# A nanobody against a YdeI/OmpD-associated protein, one design at a time

The surface this nanobody covered was a patch of strands and adjoining loops, offering acidic side chains, exposed backbone and a little hydrophobic surface. It belongs to a YdeI/OmpD-associated family protein from Rhodobacterales, and the sequence used may be a single domain of it.

Target: MTDWVTFDGQIEPLVWGDKTYTILRLPREVEEALLAQGARRVEGEFGDHPVNLAITRAPPVDGAFLYAGRSLMDRTGLEPGEIFEVRLRPAPSDAVETPDDLEVALAAAGLSGKWEAMTAGRRRGMIYKVDSAKSETTRLRRIAALVTEVAGT

Starting nanobody: QVQLQESGGGLVQAGGSLRLSCAASGGISSINSVGWFRQAPGKEREFVAASRWNGDSTYYADSVRGRFTISRDNAKNTVYLEMNSLKPEDTAVYYCAATARDGIVVNRPESYEFWGQGTQVTVSS

A model of the two together, with the target as the first chain:
């Protein structure tokens, strides 16, 4: 199954109300290809940086887009106006085993709903970052960072 | 090791045309992307145009879109920048750049591993 969709994209500002967001618009043909595969979320890469993002629509935007917020830009080093290769596919829908300590932290922050609304692929990627910690102190720090990231989505 | 050599620069009147060439040699079969950058005196190096080797994708800075065309001749291992409707603000040293890397930021100079020596373009008013 080689259903990757590849295009060149850039992050751009979106002024909506009294806030400014940063987004990556999906070209019409890319949107159509992803939706034909039933995608609600996508996984892949911005340049060589892994991403997992919801396909989003909003009144001020003609067509679909992905949010590319401050956290994503800080992690990737990408800035608005830069042109990079985007590779996307529908995020897998397989069940995800969330570690107990992470599940407790998400529930304590009131974020269980946002977490479960995220795709299985994104949740697995974030869990991997937590589980790859070499020490408990580092693991706890990464759980806190994950909770903060979920809160800002 | 990939080596790049620019040529075709010179003095031209505003409104004129010029074609730059970038001859590539060495391990050129691995090149994934080629770009043109330029630098005017006292300014930072800026993106002009780029092309991907594995497809027909081309990219242009807004300031040159519609006036400049990047192309390649694979038989000669040469990349061209065709510059039309030249303006005094196009005056700069033009550099050819290439990379074997995937997933690059196309308009970021740090994405490019190999650079030529540059060729001067001067557009008189």

Nothing here was measured: the structures were modelled, and each mutation's effect came from comparing how the predicted interfaces were rated. Residues are numbered sequentially along each chain, with no antibody numbering scheme.

At the start, the nanobody's CDR2 met target Asp8 and Ile83, while its CDR3 ran along target Gly81 to Ile83 and reached Gly77. Each design was built on and compared with the template, meaning the best design up to that point.

## CDR3 along the loop around Glu82

The first design changed nanobody asparagine 107 to valine. Asn107 had hydrogen-bonded to the backbone of target Gly81 and Ile83 and rested against Glu82 and Ile83. The variant was predicted to bind worse, and it could not be placed reliably on the target. Valine has no polar side-chain atoms, so losing the amide's hydrogen bonds was the likely cause.

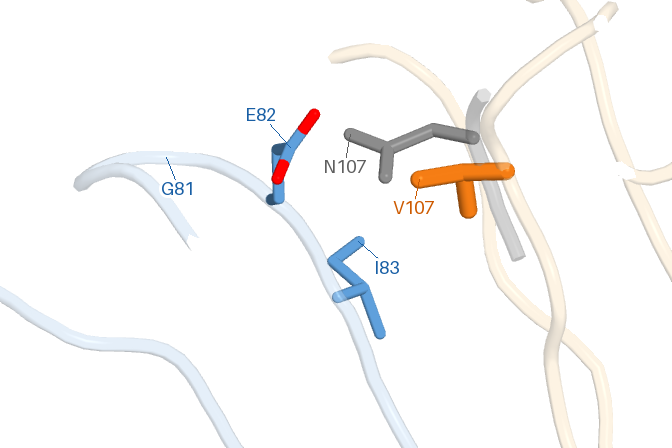
Asparagine 107 to valine, laid onto the template's pose, with the old side chain in gray, the new one in orange and target Gly81, Glu82 and Ile83 in blue. Dashes in these pictures mark polar contacts in a single prediction; the text follows the consensus of the predictions, so the two can differ.

Next door, arginine 108 went to serine. The arginine had formed a salt bridge with target Glu82 and a hydrogen bond to the backbone of Gly77. This was a predicted loss, with the binding pose left uncertain. Serine is short and neutral, and probably could replace neither interaction.

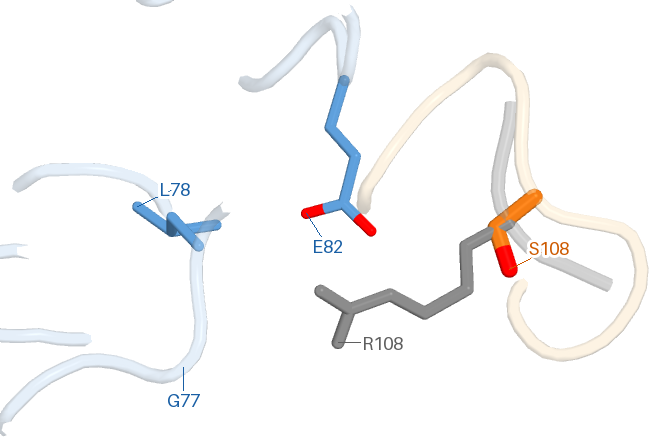
Arginine 108 to serine, shown with target Gly77, Leu78 and Glu82.

Another design took valine 105, which lay against target Glu82, to tyrosine. Predicted binding was worse, and no dependable pose emerged. The ring may have been too bulky for a spot that suited valine, though there were no contacts to confirm that. The starting sequence remained the template.

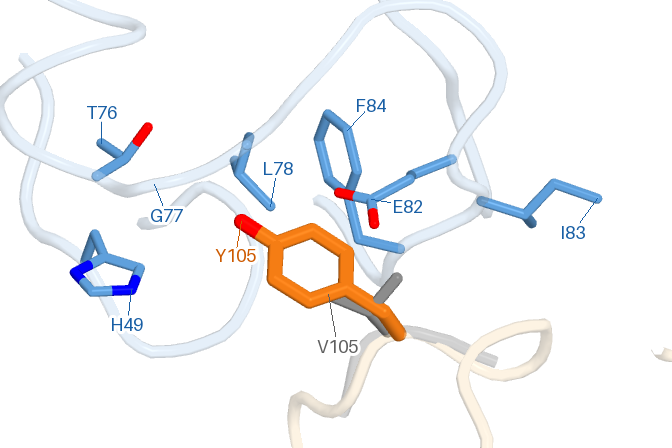
Valine 105 to tyrosine, laid onto the template's pose beside target His49, Thr76 to Leu78 and Glu82 to Phe84.

## CDR3 from Gly47 across to Glu82

Further back in CDR3, glycine 103 was mutated to arginine. The glycine had only grazed target Gly47, Asp48 and Glu85. This design was predicted to bind better and became the template.

Arg103 formed a salt bridge with target Glu45, hydrogen-bonded to the backbone of Gly47 and lay against both residues. A long, positive side chain seemed to reach acidic surface that glycine had left unused. The predicted gain came despite some unfavorable pairings: Arg103 sat near target Arg87, and nanobody Asp102 was now near target Glu85.

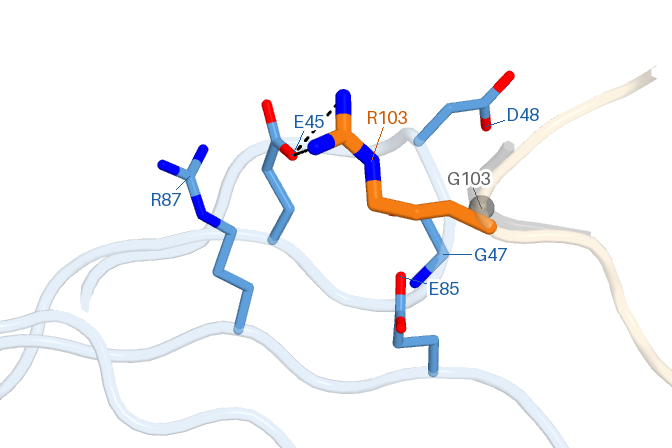
Glycine 103 to arginine, with target Glu45, Gly47, Asp48, Glu85 and Arg87.

The same position then went from arginine 103 to asparagine, replacing the side chain that engaged target Glu45 and Gly47. The result was a predicted loss. Asn103 still touched Gly47, but the salt bridge and the hydrogen bond were gone. The close approaches of like charges disappeared too, so arginine's attractions had apparently outweighed those repulsions.

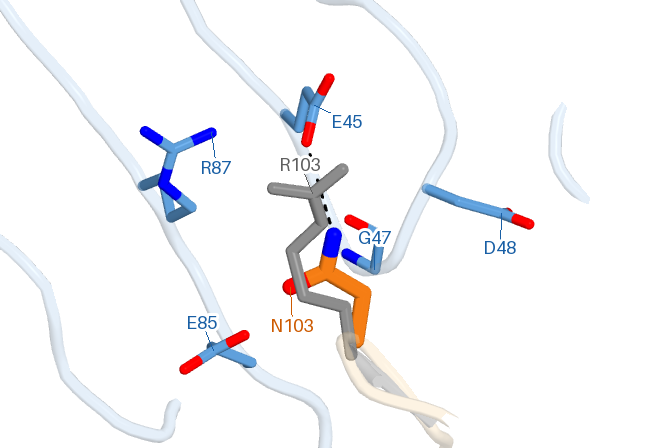
Arginine 103 to asparagine, with target Glu45, Gly47, Asp48, Glu85 and Arg87.

One design combined arginine 103 to lysine with asparagine 107 to methionine. Arg103 had held target Glu45 and Gly47, and Asn107 the backbone of Gly81 and Ile83. The pair was predicted to bind far worse and gave no trustworthy pose. Lysine keeps the charge but has fewer hydrogen-bond donors, while methionine, like valine earlier, lacks the amide. Either could have contributed, so this did not settle whether lysine could stand in for arginine.

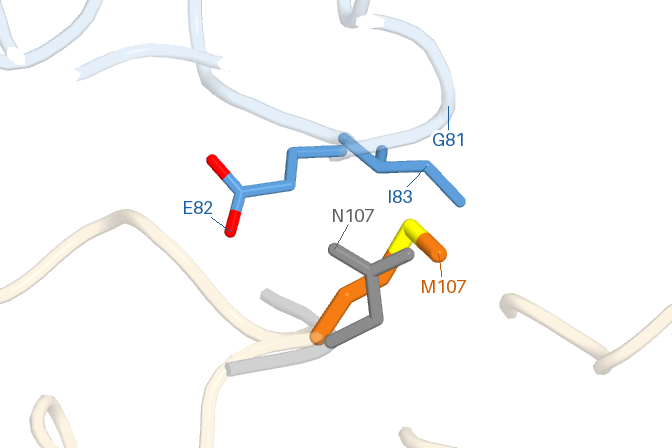
Asparagine 107 to methionine, laid onto the template's pose near target Gly81, Glu82 and Ile83.

Arginine 108 to serine was then tried on the template carrying Arg103, again removing the partner of target Glu82 and the Gly77 backbone. This time the predicted loss was large, and the pose was once more unresolved. The added contact at Glu45 evidently could not substitute for the one at the other end of the interface.

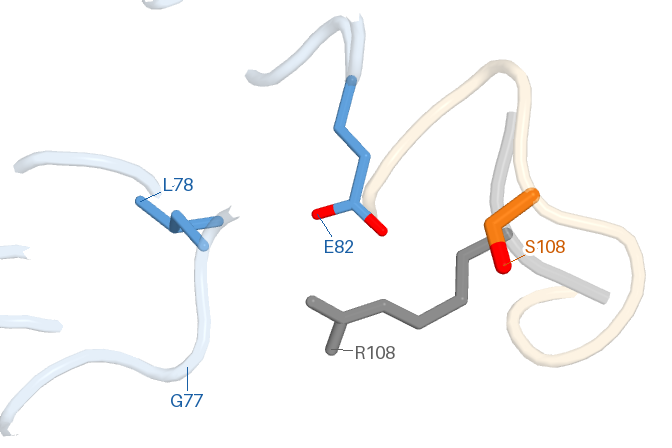
Arginine 108 to serine in the Arg103 background, with target Gly77, Leu78 and Glu82.

## Around Asp8 and Ile83, and across to Glu45

Tyrosine 59 to isoleucine in CDR2 came together with valine 106 to isoleucine in CDR3. Tyr59 had hydrogen-bonded to target Asp8 and leaned on Asp8 and Ile83. Val106 had touched Ile83 and shared a main-chain hydrogen bond with it. Together they gave a predicted gain, and both were carried forward.

Ile59 kept contact with Asp8 and Ile83, and although the tyrosine's hydrogen bond was lost, nanobody Ser57 now made one to Asp8. Ile106 kept the valine's interactions. A snugger hydrophobic fit around Ile83 was a plausible explanation, but neither mutation could be credited on its own.

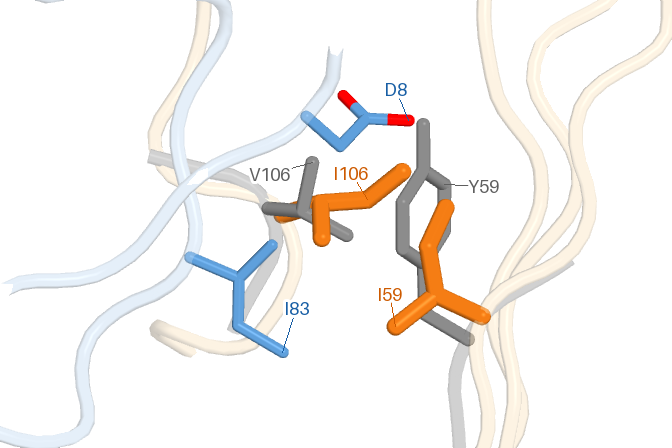
Tyrosine 59 to isoleucine and valine 106 to isoleucine, with target Asp8 and Ile83.

Isoleucine 59, now resting on target Asp8 and Ile83, was changed to arginine. That design was predicted to bind much worse. Arg59 touched Asp8 and formed a salt bridge with it, but no longer contacted Ile83. Elsewhere, nanobody Arg52 gained a salt bridge to target Glu85, and Ile106 touched Asp8.

Tyrosine and isoleucine had both covered Ile83, which suggested that this hydrophobic contact was worth more than another charge pair. An exposed salt bridge often adds little, because both partners must give up bound water to form it.

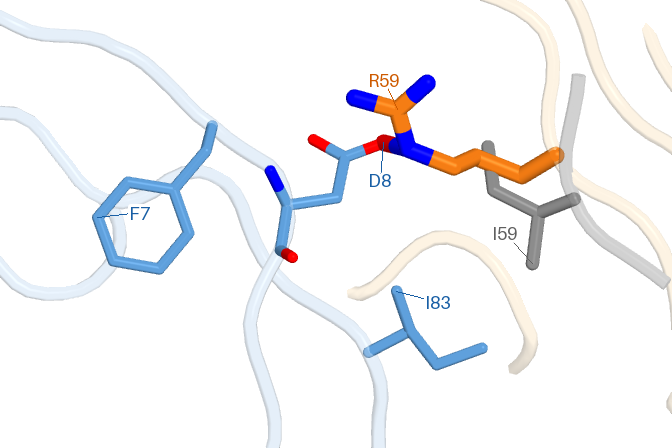
Isoleucine 59 to arginine, with target Phe7, Asp8 and Ile83.

Returning to CDR3, a design took arginine 103 to glycine. In this template the arginine paired with target Glu45 and lay against Gly47. A large predicted loss followed. Gly103 made a backbone hydrogen bond to target Glu85, and Arg52 again paired with Glu85, but the Glu45 salt bridge vanished and Arg108 lost its bond to Gly77. As with asparagine, giving up Glu45 was the likely cost, and glycine's flexibility may also have loosened the loop.

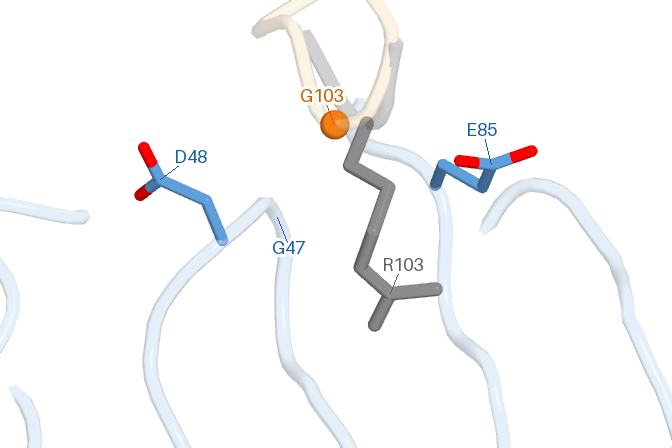
Arginine 103 to glycine, with the template laid onto the new pose near target Gly47, Asp48 and Glu85.

## The CDR loops facing Asp8 and Glu85

In CDR1, serine 33 was mutated to arginine. The serine had made no consistent contact with the target. Predicted binding improved, and this design became the template.

Arg33 formed salt bridges with target Asp8 and Glu85, and its neighbors adjusted. Nanobody Arg52 switched from Asp8 to Glu85, Asn32 hydrogen-bonded to Glu85, and Arg103 gained a main-chain hydrogen bond with target Asp48. Unlike the arginine at position 59, this one displaced no existing contact of its own position, which probably let the added charge pay off.

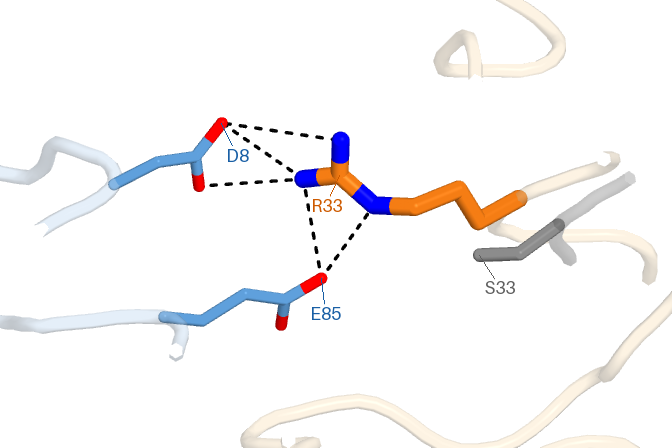
Serine 33 to arginine, with target Asp8 and Glu85.

The following design paired isoleucine 106 to tyrosine with arginine 108 to asparagine. Ile106 had nestled against target Asp8, Ile83, Phe84 and Glu85 while keeping its main-chain bond to Ile83. Arg108 had held Glu82 and the Gly77 backbone. The combination was predicted to bind far worse, with no convincing placement on the target. Given the serine results, losing Arg108 may have been enough. Tyrosine might also have crowded position 106, but it was not tested alone.

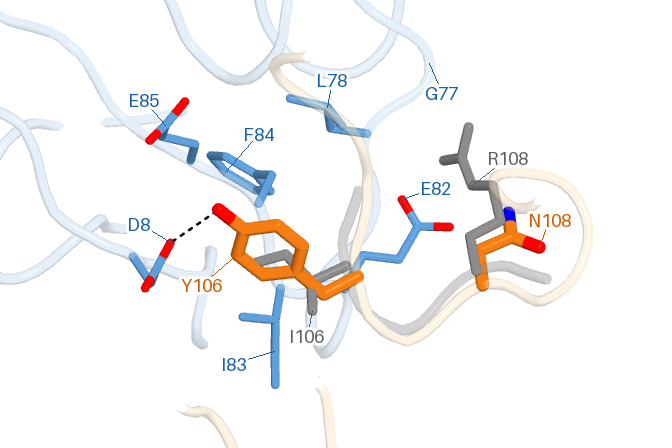
Isoleucine 106 to tyrosine and arginine 108 to asparagine, with target Asp8, Gly77, Leu78 and Glu82 to Glu85.

In CDR2, glycine 55, which had no lasting contact with the target, became alanine. Predicted binding was essentially unchanged, and the template was retained. The alanine also stayed clear of the target, so its methyl group presumably had nothing to help or hinder.

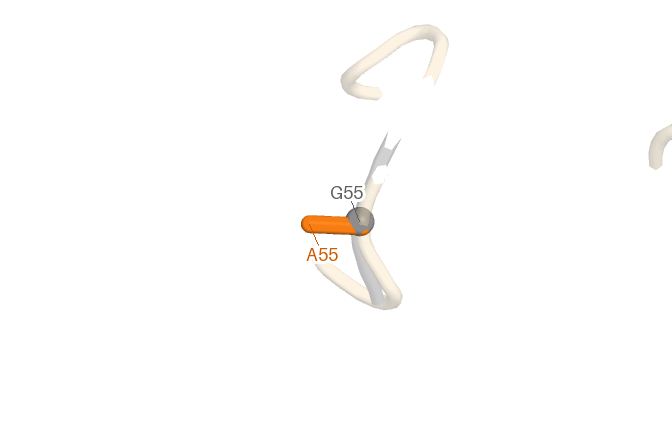
Glycine 55 to alanine, with no target residue near enough to draw.

Nearby, arginine 52 to glycine removed a side chain that had been salt-bridged to target Glu85. The predicted loss was large. Gly52 did not engage the target, and other contacts went too: nanobody Asn32 and Ile104 lost a hydrogen bond and a packing contact with Glu85, respectively, and Ser57 lost its bond to Asp8. Arg52 thus appeared to support the surrounding network as well as supplying a charge.

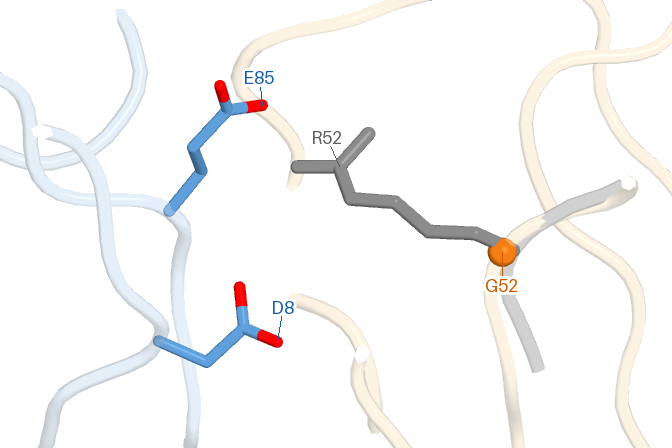
Arginine 52 to glycine, with target Asp8 and Glu85.

Arginine 33, the residue spanning target Asp8 and Glu85, was changed to proline. The design was predicted to bind considerably worse. Pro33 made no regular contact, Arg52 swung back from Glu85 to Asp8, and the bonds from Asn32 to Glu85 and from Arg103 to Asp48 were lost. The network that had arrived with Arg33 seemed to depend on it.

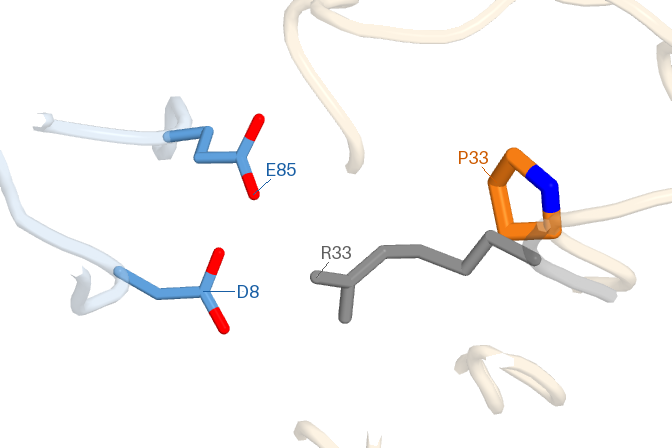
Arginine 33 to proline, with target Asp8 and Glu85.

Arginine 33 to leucine replaced the same link to target Asp8 and Glu85 with a hydrophobic side chain. It was a predicted loss, though a smaller one than with proline. Leu33 found no stable partner, and Arg52 again left Glu85 for Asp8. Asn32 and the backbone of Ile104 lost their hydrogen bonds to Glu85, while Arg103 came to rest against target Arg87.

Serine, proline and leucine all lack a positive charge, which probably explained why each ranked below arginine. Proline's rigid backbone may have added a further cost.

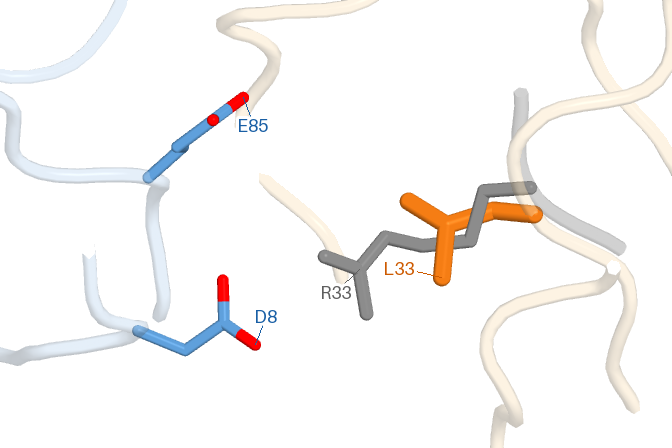
Arginine 33 to leucine, with target Asp8 and Glu85.

## The interface as a whole

The best design carried serine 33 to arginine, tyrosine 59 to isoleucine, glycine 103 to arginine and valine 106 to isoleucine. It was predicted to bind far better than the starting nanobody, and its interface was modelled with confidence.

Final nanobody: QVQLQESGGGLVQAGGSLRLSCAASGGISSINRVGWFRQAPGKEREFVAASRWNGDSTIYADSVRGRFTISRDNAKNTVYLEMNSLKPEDTAVYYCAATARDRIVINRPESYEFWGQGTQVTVSS

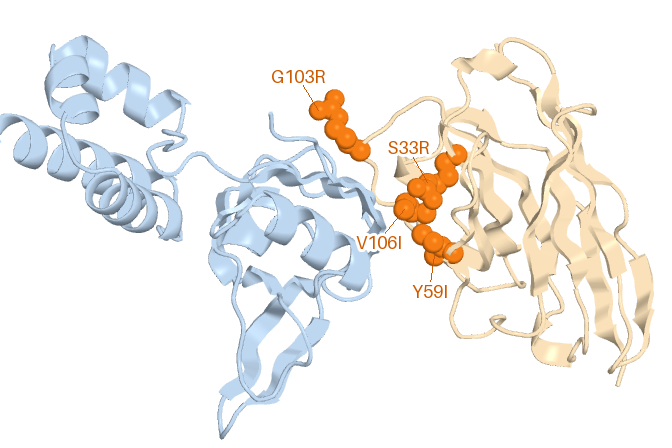
The final complex, with the target in pale blue, the nanobody in pale orange and the side chains that differ from the start as orange spheres.

The predictions favored a binder that met this target's acidic residues with well-placed arginines: Arg33 and Arg52 at target Asp8 and Glu85, Arg103 at Glu45, and Arg108 at Glu82 and the Gly77 backbone. Around target Ile83 they favored aliphatic side chains, with Ile59 and Ile106 covering it and the compact Val105 beside Glu82. They also favored keeping the Asn107 amide against the backbone of Gly81 and Ile83, in a CDR3 whose Ile104 and Ile106 paired main chain to main chain with target Glu85 and Ile83.

The changes to avoid, by these predictions, were neutral replacements for any of those arginines, a hydrophobic residue at 107, a bulky ring at 105 and an arginine at 59. Positive charge was favored where it reached an acidic partner from a position that had been doing little, and disfavored where it cost the hydrophobic contact with Ile83.